Client: The target is D-ribose pyranase from Lacticaseibacillus, and the binder is an antibody Fv.

Target sequence: MKKGVLLNSQISAVVADMGHWDTLGIGDLGMPVPKGTKKIDLSVKMGTPDLITVLRTTLTELEIQRVFLASEMKTENPKQLASIKKTVGDVPIVFIPQMELQDKVANTKAFVRTGEASHYSNVILESGVTF

Starting design: VH: EVQLVESGGGLVQPGGSLRLSCAASGFDFDLFRIHWVRQAPGKGLEWVAYINPKFGSASYADSVKGRFTISADTSKNTAYLQMNSLRAEDTAVYYCARFFVDDDGVATGAFGYWGQGTLVTVSS VL: DIQMTQSPSSLSASVGDRVTITCRASQSIDDYLAWYQQKPGKAPKLLIYSASTRLSGVPSRFSGSRSGTDFTLTISSLQPEDFATYYCQQYYSGSPWTFGQGTKVEIK

Structure prediction before any mutation:
């Protein structure tokens, strides 16, 4: 069996293929994913799996240099924002309008759909280097 | 109050080894990478390495890869820089540093917190 | 790696002068640039981040600006306590984080 914390084969394959500057999206049930963007749907039911569980697990194997979040999250979902800040640690966060964040999904290597149902719960992770 | 305190500097011969410590306090050690930045006498600043205590991941400048190893002990809130195969050009003041956090609670990638430094001299 | 070319390497100026220090990035780094002041025997002190945002407690005579890949630190009226070496640093891309070579400011 795979020994690491990240067991999901589809996320693992994407992370292994990502180079410097490549992006990965992880988000809520309602995030539009454009035609042509790979969608990894992990949703089982509303709330399961939650965003933080998937994000934390992915970060055990992906070195990131930047996180993009919706600026609307500051006012509309401060509890989730606080959880994301704790999870990403000292990685810089860039706030952009939700519509701009949705446009960025088209350029991601994949978008991971979780069961998360709270508003604006989408992250775009930009890969750094490990060397 | 965020504090970083370096120790372990000294005089060492070329080819020798030395271990530096960075004792951290006043913040959650797991949330921030600990960086080492060095400054040769009369010269500028050079980033050396970081350790991410949460994941144990590390990164190194090309000038030190294969010779330096960074680690952390989260139970002691301390990062370590093991320096092997030391060369004269490794002579510097070594600072540990941490990112600045802005008013929104977001890390900026700029180094807002520095220790006072510890001098390493590599000389015959 | 992103190179930061800082100029001049040194300058002399009188109290009250306007002083300008520049850094050029080898590629676009957006606004992810910091300025540091370092006095002899001391650790660097962060003055400005995001190209133009002063830290609390930094005098208003210090300002930062950006034009494309060119970044400028300006001291509008030089004071005796501003004798120091100044460094820019990019944080657009880490590993490595890179600094300019420094500018030593001497008071006449």
């Amino acid at each position: 069996m795979k020994k690491g914390v990240l067991l999901n084969s589809q996320i693992s394959a994407v992370v292994a293929d990502m180079g410097h500057w490549d992006t990965l999206g992880i988000g809520d049930l309602g995030m539009p994913v454009p035609k042509g963007t790979k969608k990894i749907d992990l949703s089982v039911k509303m709330g399961t799996p939650d965003l933080i569980t998937v994000l934390r697990t992915t970060l055990t194997e992906l070195e990131i240099q930047r996180v993009f979040l919706a600026s609307e999250m500051k006012t509309e979902n401060p509890k989730q924002l606080a959880s994301i800040k704790k999870t990403v640690g000292d990685v810089p966060i860039v706030f952009i309008p939700q519509m701009e964040l949705q446009d960025k999904v088209a350029n991601t290597k994949a978008f991971v759909r979780t069961g998360e149902a709270s508003h604006y719960s989408n992250v775009i992770l930009e890969s750094g280097v490990t060397f | 109050e965020v504090q970083l305190v370096e120790s372990g500097g000294g005089l060492v011969q070329p080819g020798g080894s030395l271990r530096l410590s960075c004792a951290a306090s006043g913040f959650d050690f797991d949330l921030f990478r600990i960086h080492w930045v060095r400054q040769a006498p009369g010269k500028g600043l050079e980033w050396v390495a970081y350790i991410n205590p949460k994941f144990g991941s590390a990164s190194y400048a090309d000038s030190v890869k294969g010779r330096f190893t960074i680690s952390a002990d989260t139970s002691k809130n301390t990062a370590y820089l093991q320096m092997n195969s030391l060369r004269a050009e490794d002579t510097a003041v070594y600072y540990c540093a941490r990112f600045f956090v802005d008013d929104d609670g977001v890390a900026t990638g700029a180094f807002g917190y520095w220790g006072q430094g510890t001098l390493v001299t590599v000389s015959s | 790696d992103i190179q930061m070319t800082q100029s001049p390497s040194s300058l002399s100026a009188s109290v009250g002068d306007r002083v300008t220090i520049t850094c050029r990035a080898s590629q676009s780094i957006d606004d992810y640039l910091a300025w540091y002041q370092q006095k002899p025997g001391k650790a660097p002190k962060l003055l400005i981040y995001s190209a133009s945002t002063r830290l609390s407690g930094v005098p208003s005579r210090f300002s930062g600006s950006r034009s494309g890949t060119d970044f400028t630190l300006t001291i509008s009226s030089l004071q005796p306590e501003d004798f120091a070496t100044y460094y820019c640093q990019q944080y657009y891309s880490g590993s490595p984080w890179t600094f300019g070579q420094g500018t030593k400011v001497e008071i006449k």

What is the site like?

Consultant: It spans helices, strands and loops, mixing charged residues (Glu63, Arg66, Lys85, Asp90) with hydrophobic ones (Trp21, Leu59, Ile93, Phe95). Target residues have no prefix, while H: and L: mark the binder's heavy and light chains, each numbered sequentially. All structures and binding effects here are computational predictions, not measurements.

Client: The starting design is our first reference, meaning the best so far. Is binding better after H:Phe32 to Ile, H:Phe55 to Tyr, H:Ser59 to Asp and L:Tyr92 to Phe, or not?

Consultant: Not. It's predicted to be far worse. L:Phe92 keeps its backbone hydrogen bond to Arg66 but stops packing against it. H:Ile32 and H:Tyr55 keep their predecessors' partners, and H:Asp59 settles against Phe131. These small shifts don't explain so large a drop.

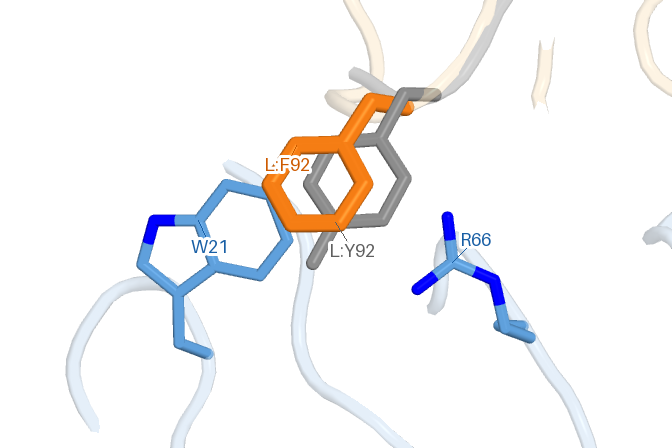
L:Tyr92 to Phe beside Trp21 and Arg66, with the old side chain gray, the new one orange and target residues blue. Here and below, any dashes link polar atoms that lie close in one sampled model; the description keeps to bonds found in a majority of the models.

Client: Consider H:Tyr50 to Phe, H:Phe99 to Gly, H:Thr108 to Ala and L:Tyr91 to Asp. Do they raise, lower or preserve binding?

Consultant: They lower predicted binding sharply. Without a hydroxyl, H:Phe50 cannot hydrogen-bond to Glu63, and H:Gly99 has no ring to lay against Asp90. The other two positions stay peripheral, while some packing on Ile93 and Arg66 disappears elsewhere. No single substitution can be blamed.

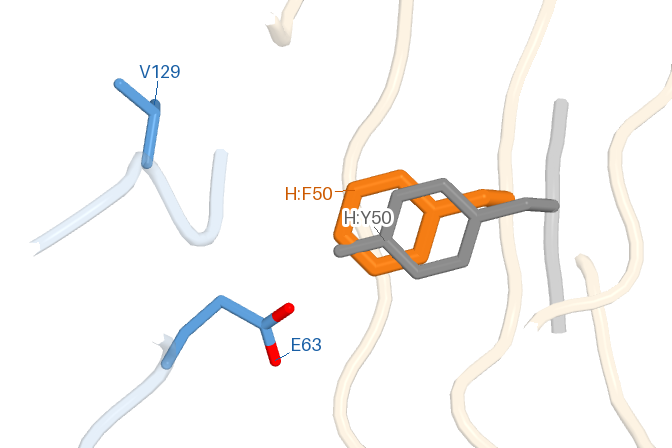
H:Tyr50 to Phe, with target Glu63 and Val129.

Client: Does the variant with H:Phe32 to Ser, H:Arg33 to Thr, H:Tyr50 to His and L:Ser95 to Trp outperform the reference?

Consultant: No, it's predicted to underperform badly. H:Thr33 hydrogen-bonds to Asp90 but lacks arginine's salt bridges to Asp90 and Glu63. H:Ser32 only grazes Asp90, and H:His50 loses the hydrogen bond to Glu63. L:Trp95 gains contacts with Val129 and Phe131, apparently too little to offset the losses at the acidic residues.

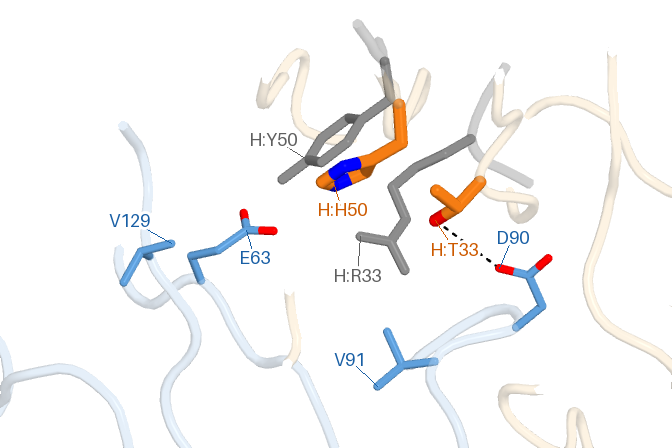
H:Arg33 to Thr and H:Tyr50 to His, with target Glu63 and Asp90.

Client: Would H:Leu31 to Met with H:Gly109 to Lys make binding worse or better?

Consultant: Much worse, by prediction. In the reference, H:Leu31 rests on Lys86 and shares a backbone hydrogen bond with Asp90, while H:Gly109 lies near Pro92. A lysine may not fit there, but the variant cannot be placed reliably, so that is a guess.

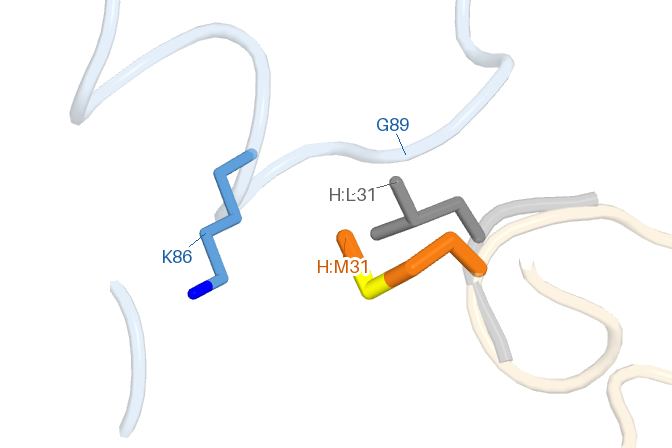
H:Leu31 to Met, overlaid on the reference pose near target Lys86 and Gly89.

Client: With H:Phe99 to His and H:Val106 to Gln, would the binder hold on more firmly?

Consultant: No, far less firmly in the model. Both substitutions put polar groups where hydrophobic side chains meet the target, at Asp90 and Ile93 respectively. Lost packing is plausible, though the variant's position is too uncertain to confirm it.

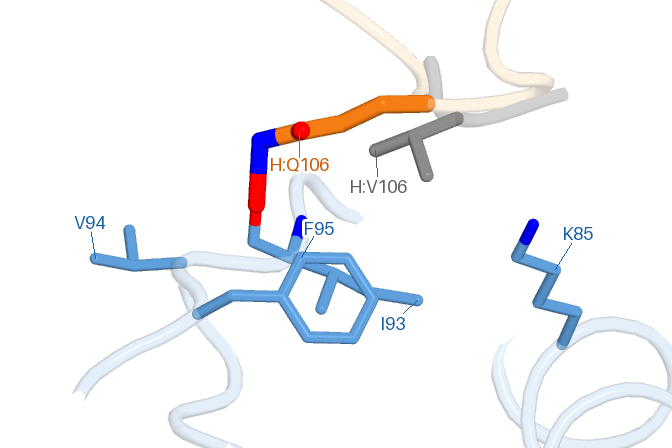
H:Val106 to Gln, with target Lys85, Ile93 and Phe95.

Client: Is binding better after H:Val106 to Tyr and H:Ala107 to Pro, or not?

Consultant: Better, yes, as predicted, and this becomes the reference. Where valine touches Ile93, the larger H:Tyr106 reaches Lys85 and Phe95. H:Pro107 keeps alanine's contact with Asp90 and may stiffen the loop. A backbone hydrogen bond to Lys85 also passes from H:Asp104 to H:Gly105. This trial doesn't separate the two substitutions.

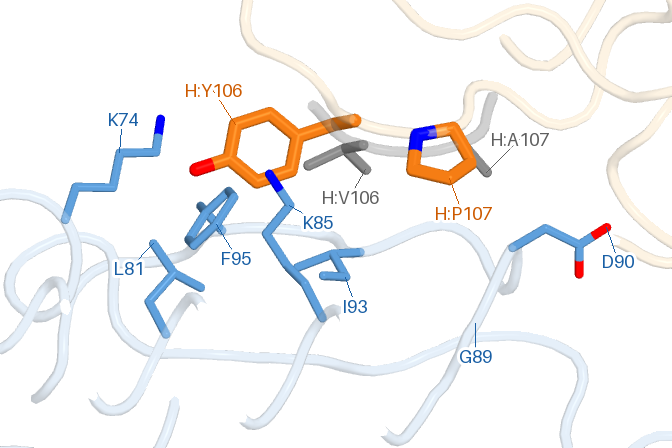
H:Val106 to Tyr and H:Ala107 to Pro, with target Lys85, Asp90, Ile93 and Phe95.

Client: Consider H:Lys54 to Arg, H:Thr108 to Val, H:Ala110 to Val and L:Tyr92 to Lys. Do they raise, lower or preserve binding?

Consultant: They raise predicted binding, and all four enter the reference. H:Arg54 hydrogen-bonds to the backbone of Lys86 and Thr87, which lysine only brushes; arginine's branched tip suits backbone carbonyls. The valines make little or no contact. L:Lys92 keeps the Trp21 packing and the backbone bond to Arg66, despite bringing like charges together. Elsewhere, L:Tyr32 gains a hydrogen bond to Arg66. The credit belongs to the set.

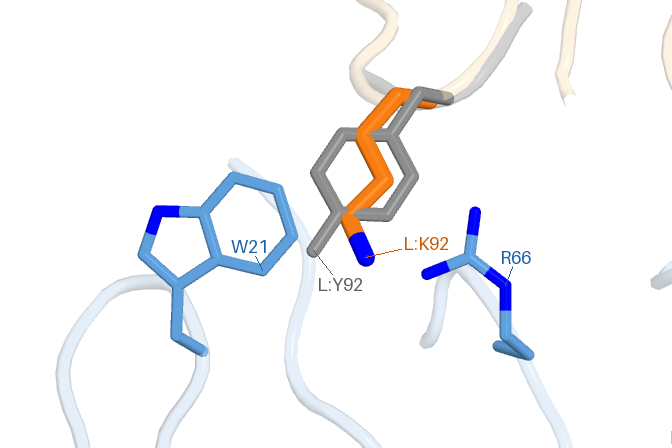
L:Tyr92 to Lys, with target Trp21 and Arg66.

Client: Does the variant with L:Tyr32 to Phe and L:Lys92 to Tyr outperform the reference?

Consultant: No, they're predicted to perform alike, so the reference stays. L:Tyr92 removes the positive charge beside Arg66, but L:Phe32 gives up its hydrogen bond and packing there. These effects may cancel, as may the contacts exchanged around Glu63.

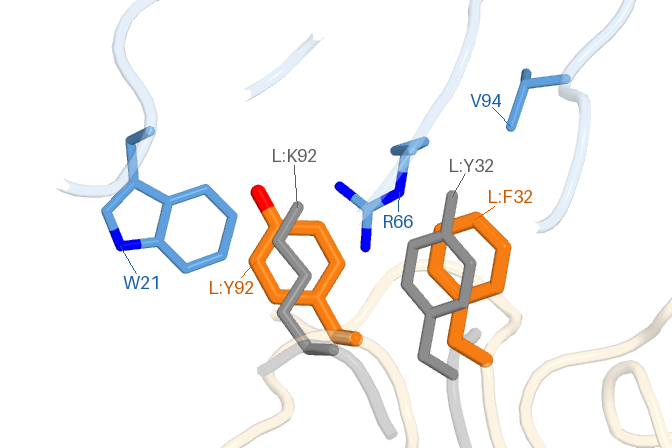
L:Lys92 to Tyr and L:Tyr32 to Phe, with target Trp21, Arg66 and Val94.

Client: Would H:Tyr50 to His with H:Phe55 to Tyr make binding worse or better?

Consultant: Neither, in the predictions. H:Tyr55 covers Leu59 and Thr60 just as phenylalanine does. H:His50 loses the hydrogen bond to Glu63, which suggests that bond is dispensable here.

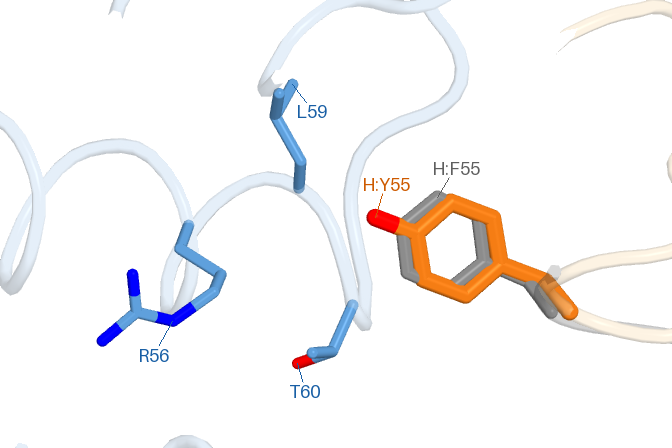
H:Phe55 to Tyr, with target Arg56, Leu59 and Thr60.

Client: With H:Phe99 to Asp and H:Tyr106 to Val, would the binder hold on more firmly?

Consultant: No, it's expected to hold far less firmly. No dependable arrangement of the complex emerges. H:Asp99 would put a negative charge near Asp90, and H:Val106 removes the ring lying against Lys85, Ile93 and Phe95. Since the starting design accommodates that valine, I suspect the aspartate more.

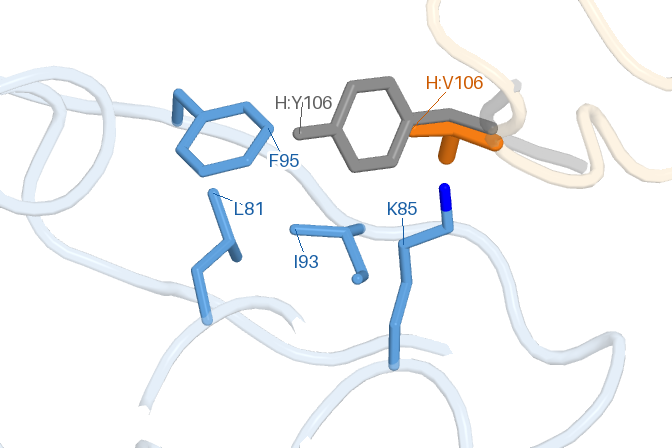
H:Tyr106 to Val, overlaid on the reference pose near target Leu81, Lys85, Ile93 and Phe95.

Client: Is binding better after H:Leu31 to Tyr, H:Tyr50 to Ile, H:Gly105 to Ser and H:Tyr106 to Phe, or not?

Consultant: Not. It's computed to be much worse. Lys85 loses both the backbone hydrogen bond from H:Gly105 and the packing from H:Tyr106, though H:Phe106 still meets Ile93 and Phe95. H:Ile50 falls out of contact, and H:Tyr31 trades Lys86 packing for a hydrogen bond to Arg56. Loosening around Lys85 is one possible cause.

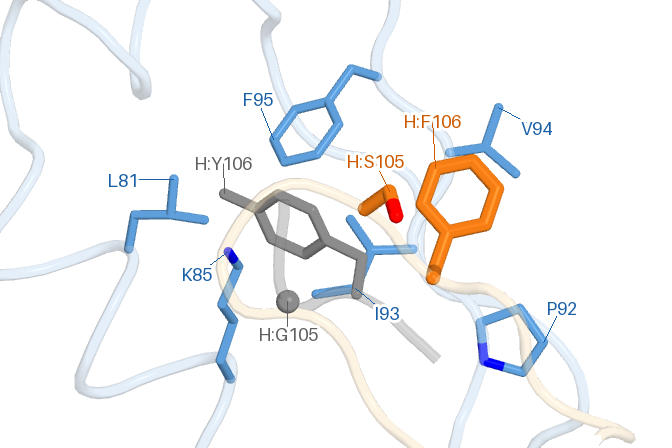
H:Tyr106 to Phe and H:Gly105 to Ser, with target Lys85, Ile93 and Phe95.

Client: Consider H:Pro107 to Ala and L:Lys92 to Tyr. Do they raise, lower or preserve binding?

Consultant: They preserve predicted binding, and the reference stands. H:Ala107 still sits against Asp90, and L:Tyr92 retains the Trp21 packing and the backbone bond to Arg66. Both restore starting residues, hinting that the earlier gains owe more to the accompanying substitutions, such as H:Val106 to Tyr.

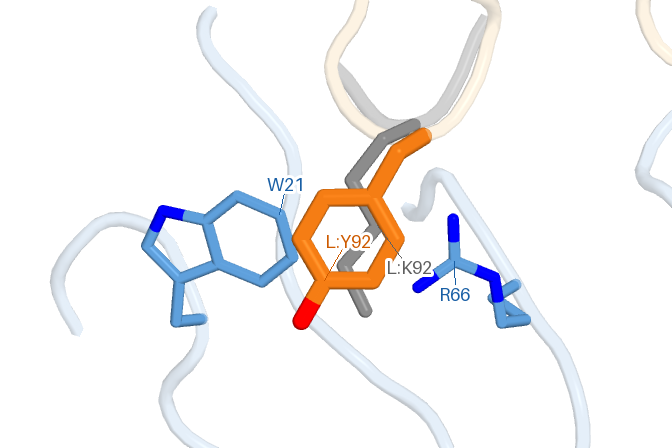
L:Lys92 to Tyr, with target Trp21 and Arg66.

Client: Does the variant with H:Leu31 to Arg and H:Phe55 to Trp outperform the reference?

Consultant: No, their modelled binding is similar, so neither substitution is kept. H:Arg31 shifts from Lys86 to Gly89 while retaining the backbone bond to Asp90. H:Trp55 lies on Leu59 and Thr60, a surface that seems to accept various aromatic rings.

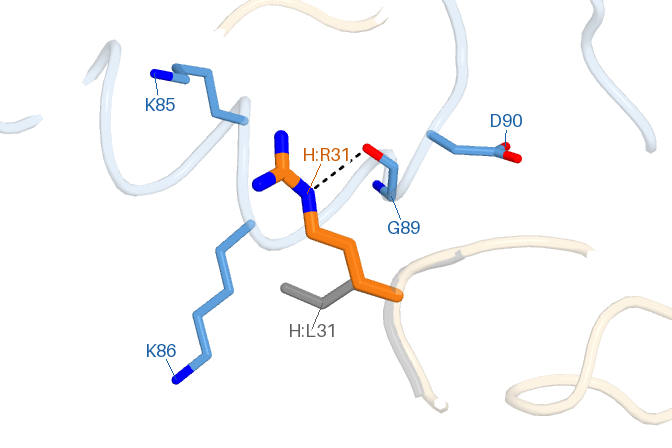
H:Leu31 to Arg, with target Lys86, Gly89 and Asp90.

Client: Would H:Phe32 to Trp, H:Ser57 to Lys, H:Phe99 to Leu and H:Pro107 to Gly make binding worse or better?

Consultant: Far worse, the predictions say. H:Trp32 stays against Asp90, but H:Leu99 and H:Gly107 scarcely reach it, and glycine may loosen the loop. H:Lys57, despite its charge, only skims Glu63, as serine does. Thinner packing around Asp90 is a likely contributor.

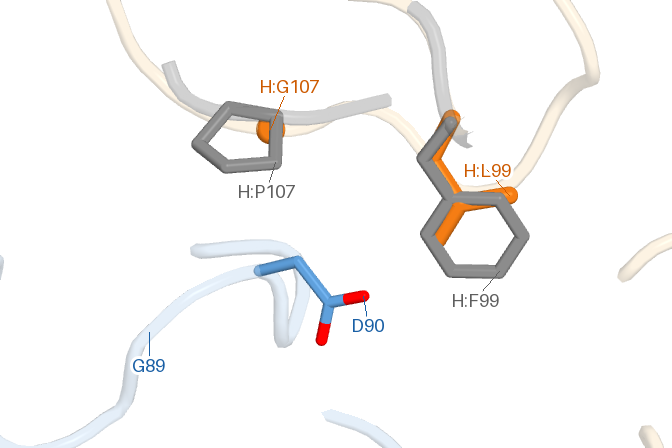
H:Pro107 to Gly and H:Phe99 to Leu, with target Gly89 and Asp90.

Client: With H:Ser57 to Arg and L:Tyr91 to Asp, would the binder hold on more firmly?

Consultant: Yes, more firmly by prediction, and both join the reference. Each replaces a residue that hardly meets the target. H:Arg57 hydrogen-bonds to the backbone of Leu59 and Thr60 and takes over the Glu63 salt bridge from H:Arg33. Lysine makes none of these contacts in the previous trial, so arginine's reach and shape may matter. L:Asp91 adds a backbone hydrogen bond to Arg66, whose charge it also complements. Either substitution could drive the gain.

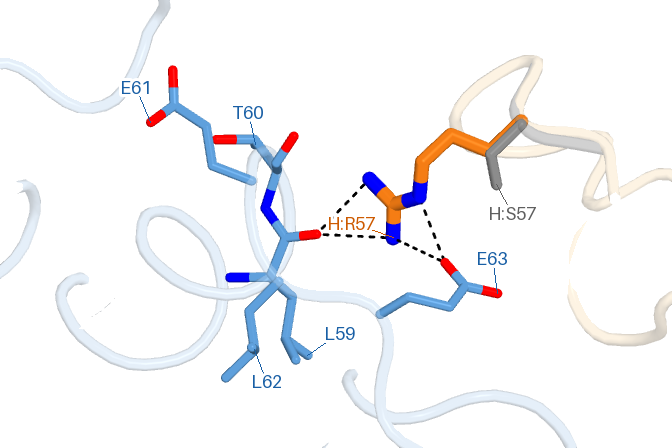
H:Ser57 to Arg, with target Leu59, Thr60 and Glu63.

Client: Is binding better after H:Asn52 to Tyr and H:Tyr106 to Met, or not?

Consultant: Not. Predicted binding is far worse. H:Met106 keeps tyrosine's partners: Leu81, Lys85, Ile93 and Phe95. H:Tyr52 hydrogen-bonds to the backbone of Val88 and Asp90, where asparagine has no lasting contact. However, H:Phe55 leaves Leu59 and Thr60, and H:Arg54 loses its bond to Thr87, so the bulky newcomer may be displacing its loop neighbors.

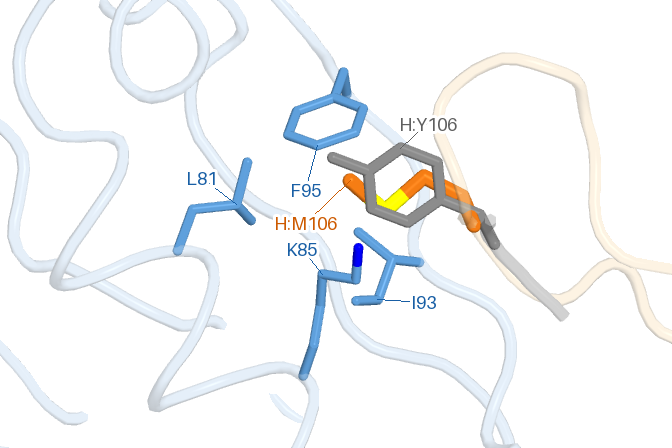
H:Tyr106 to Met, with target Leu81, Lys85, Ile93 and Phe95.

Client: Which design is best overall?

Consultant: The one that adds H:Arg54, H:Arg57, H:Tyr106, H:Pro107, H:Val108, H:Val110, L:Asp91 and L:Lys92. It is predicted to bind far better than the starting design, with a confidently modelled interface.

Final design: VH: EVQLVESGGGLVQPGGSLRLSCAASGFDFDLFRIHWVRQAPGKGLEWVAYINPRFGRASYADSVKGRFTISADTSKNTAYLQMNSLRAEDTAVYYCARFFVDDDGYPVGVFGYWGQGTLVTVSS VL: DIQMTQSPSSLSASVGDRVTITCRASQSIDDYLAWYQQKPGKAPKLLIYSASTRLSGVPSRFSGSRSGTDFTLTISSLQPEDFATYYCQQDKSGSPWTFGQGTKVEIK

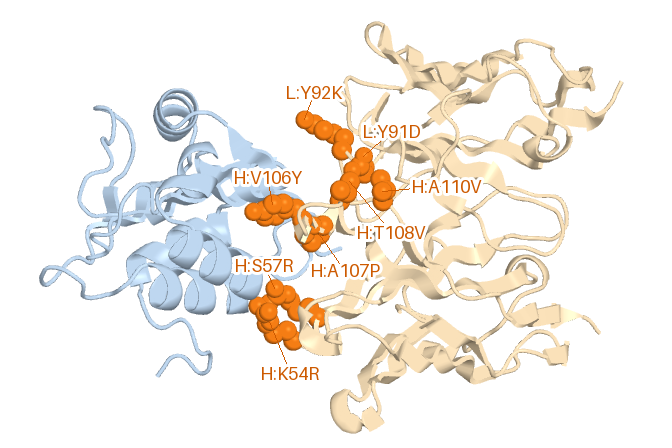
The whole final complex, with the target pale blue, the binder pale orange and side chains that differ from the start as orange spheres.

Client: So what does this target want from a binder?

Consultant: The predictions favor enclosing Asp90 with a salt bridge from H:Arg33, the backbone of H:Leu31, and packing from H:Phe32, H:Phe99 and proline or alanine at H:107. They favor arginines at H:54 and H:57 to reach the target's backbone, the latter also pairing with Glu63, and an aromatic ring at H:55 over Leu59 and Thr60. Tyrosine at H:106 suits the patch of Leu81, Lys85, Ile93 and Phe95, with H:Gly105 bonding to Lys85. On the light chain, L:Tyr32 and L:Asp91 engage Arg66, while lysine or tyrosine at L:92 covers Trp21 alongside L:Ser93.

Because substitutions come in groups, the warnings are inferences. Every trial replacing H:Phe99 fares far worse. The predictions also discourage removing the charge at H:33, adding bulk at H:52 or H:109, and gaining new contacts at the expense of those around Asp90, Lys85 or Leu59.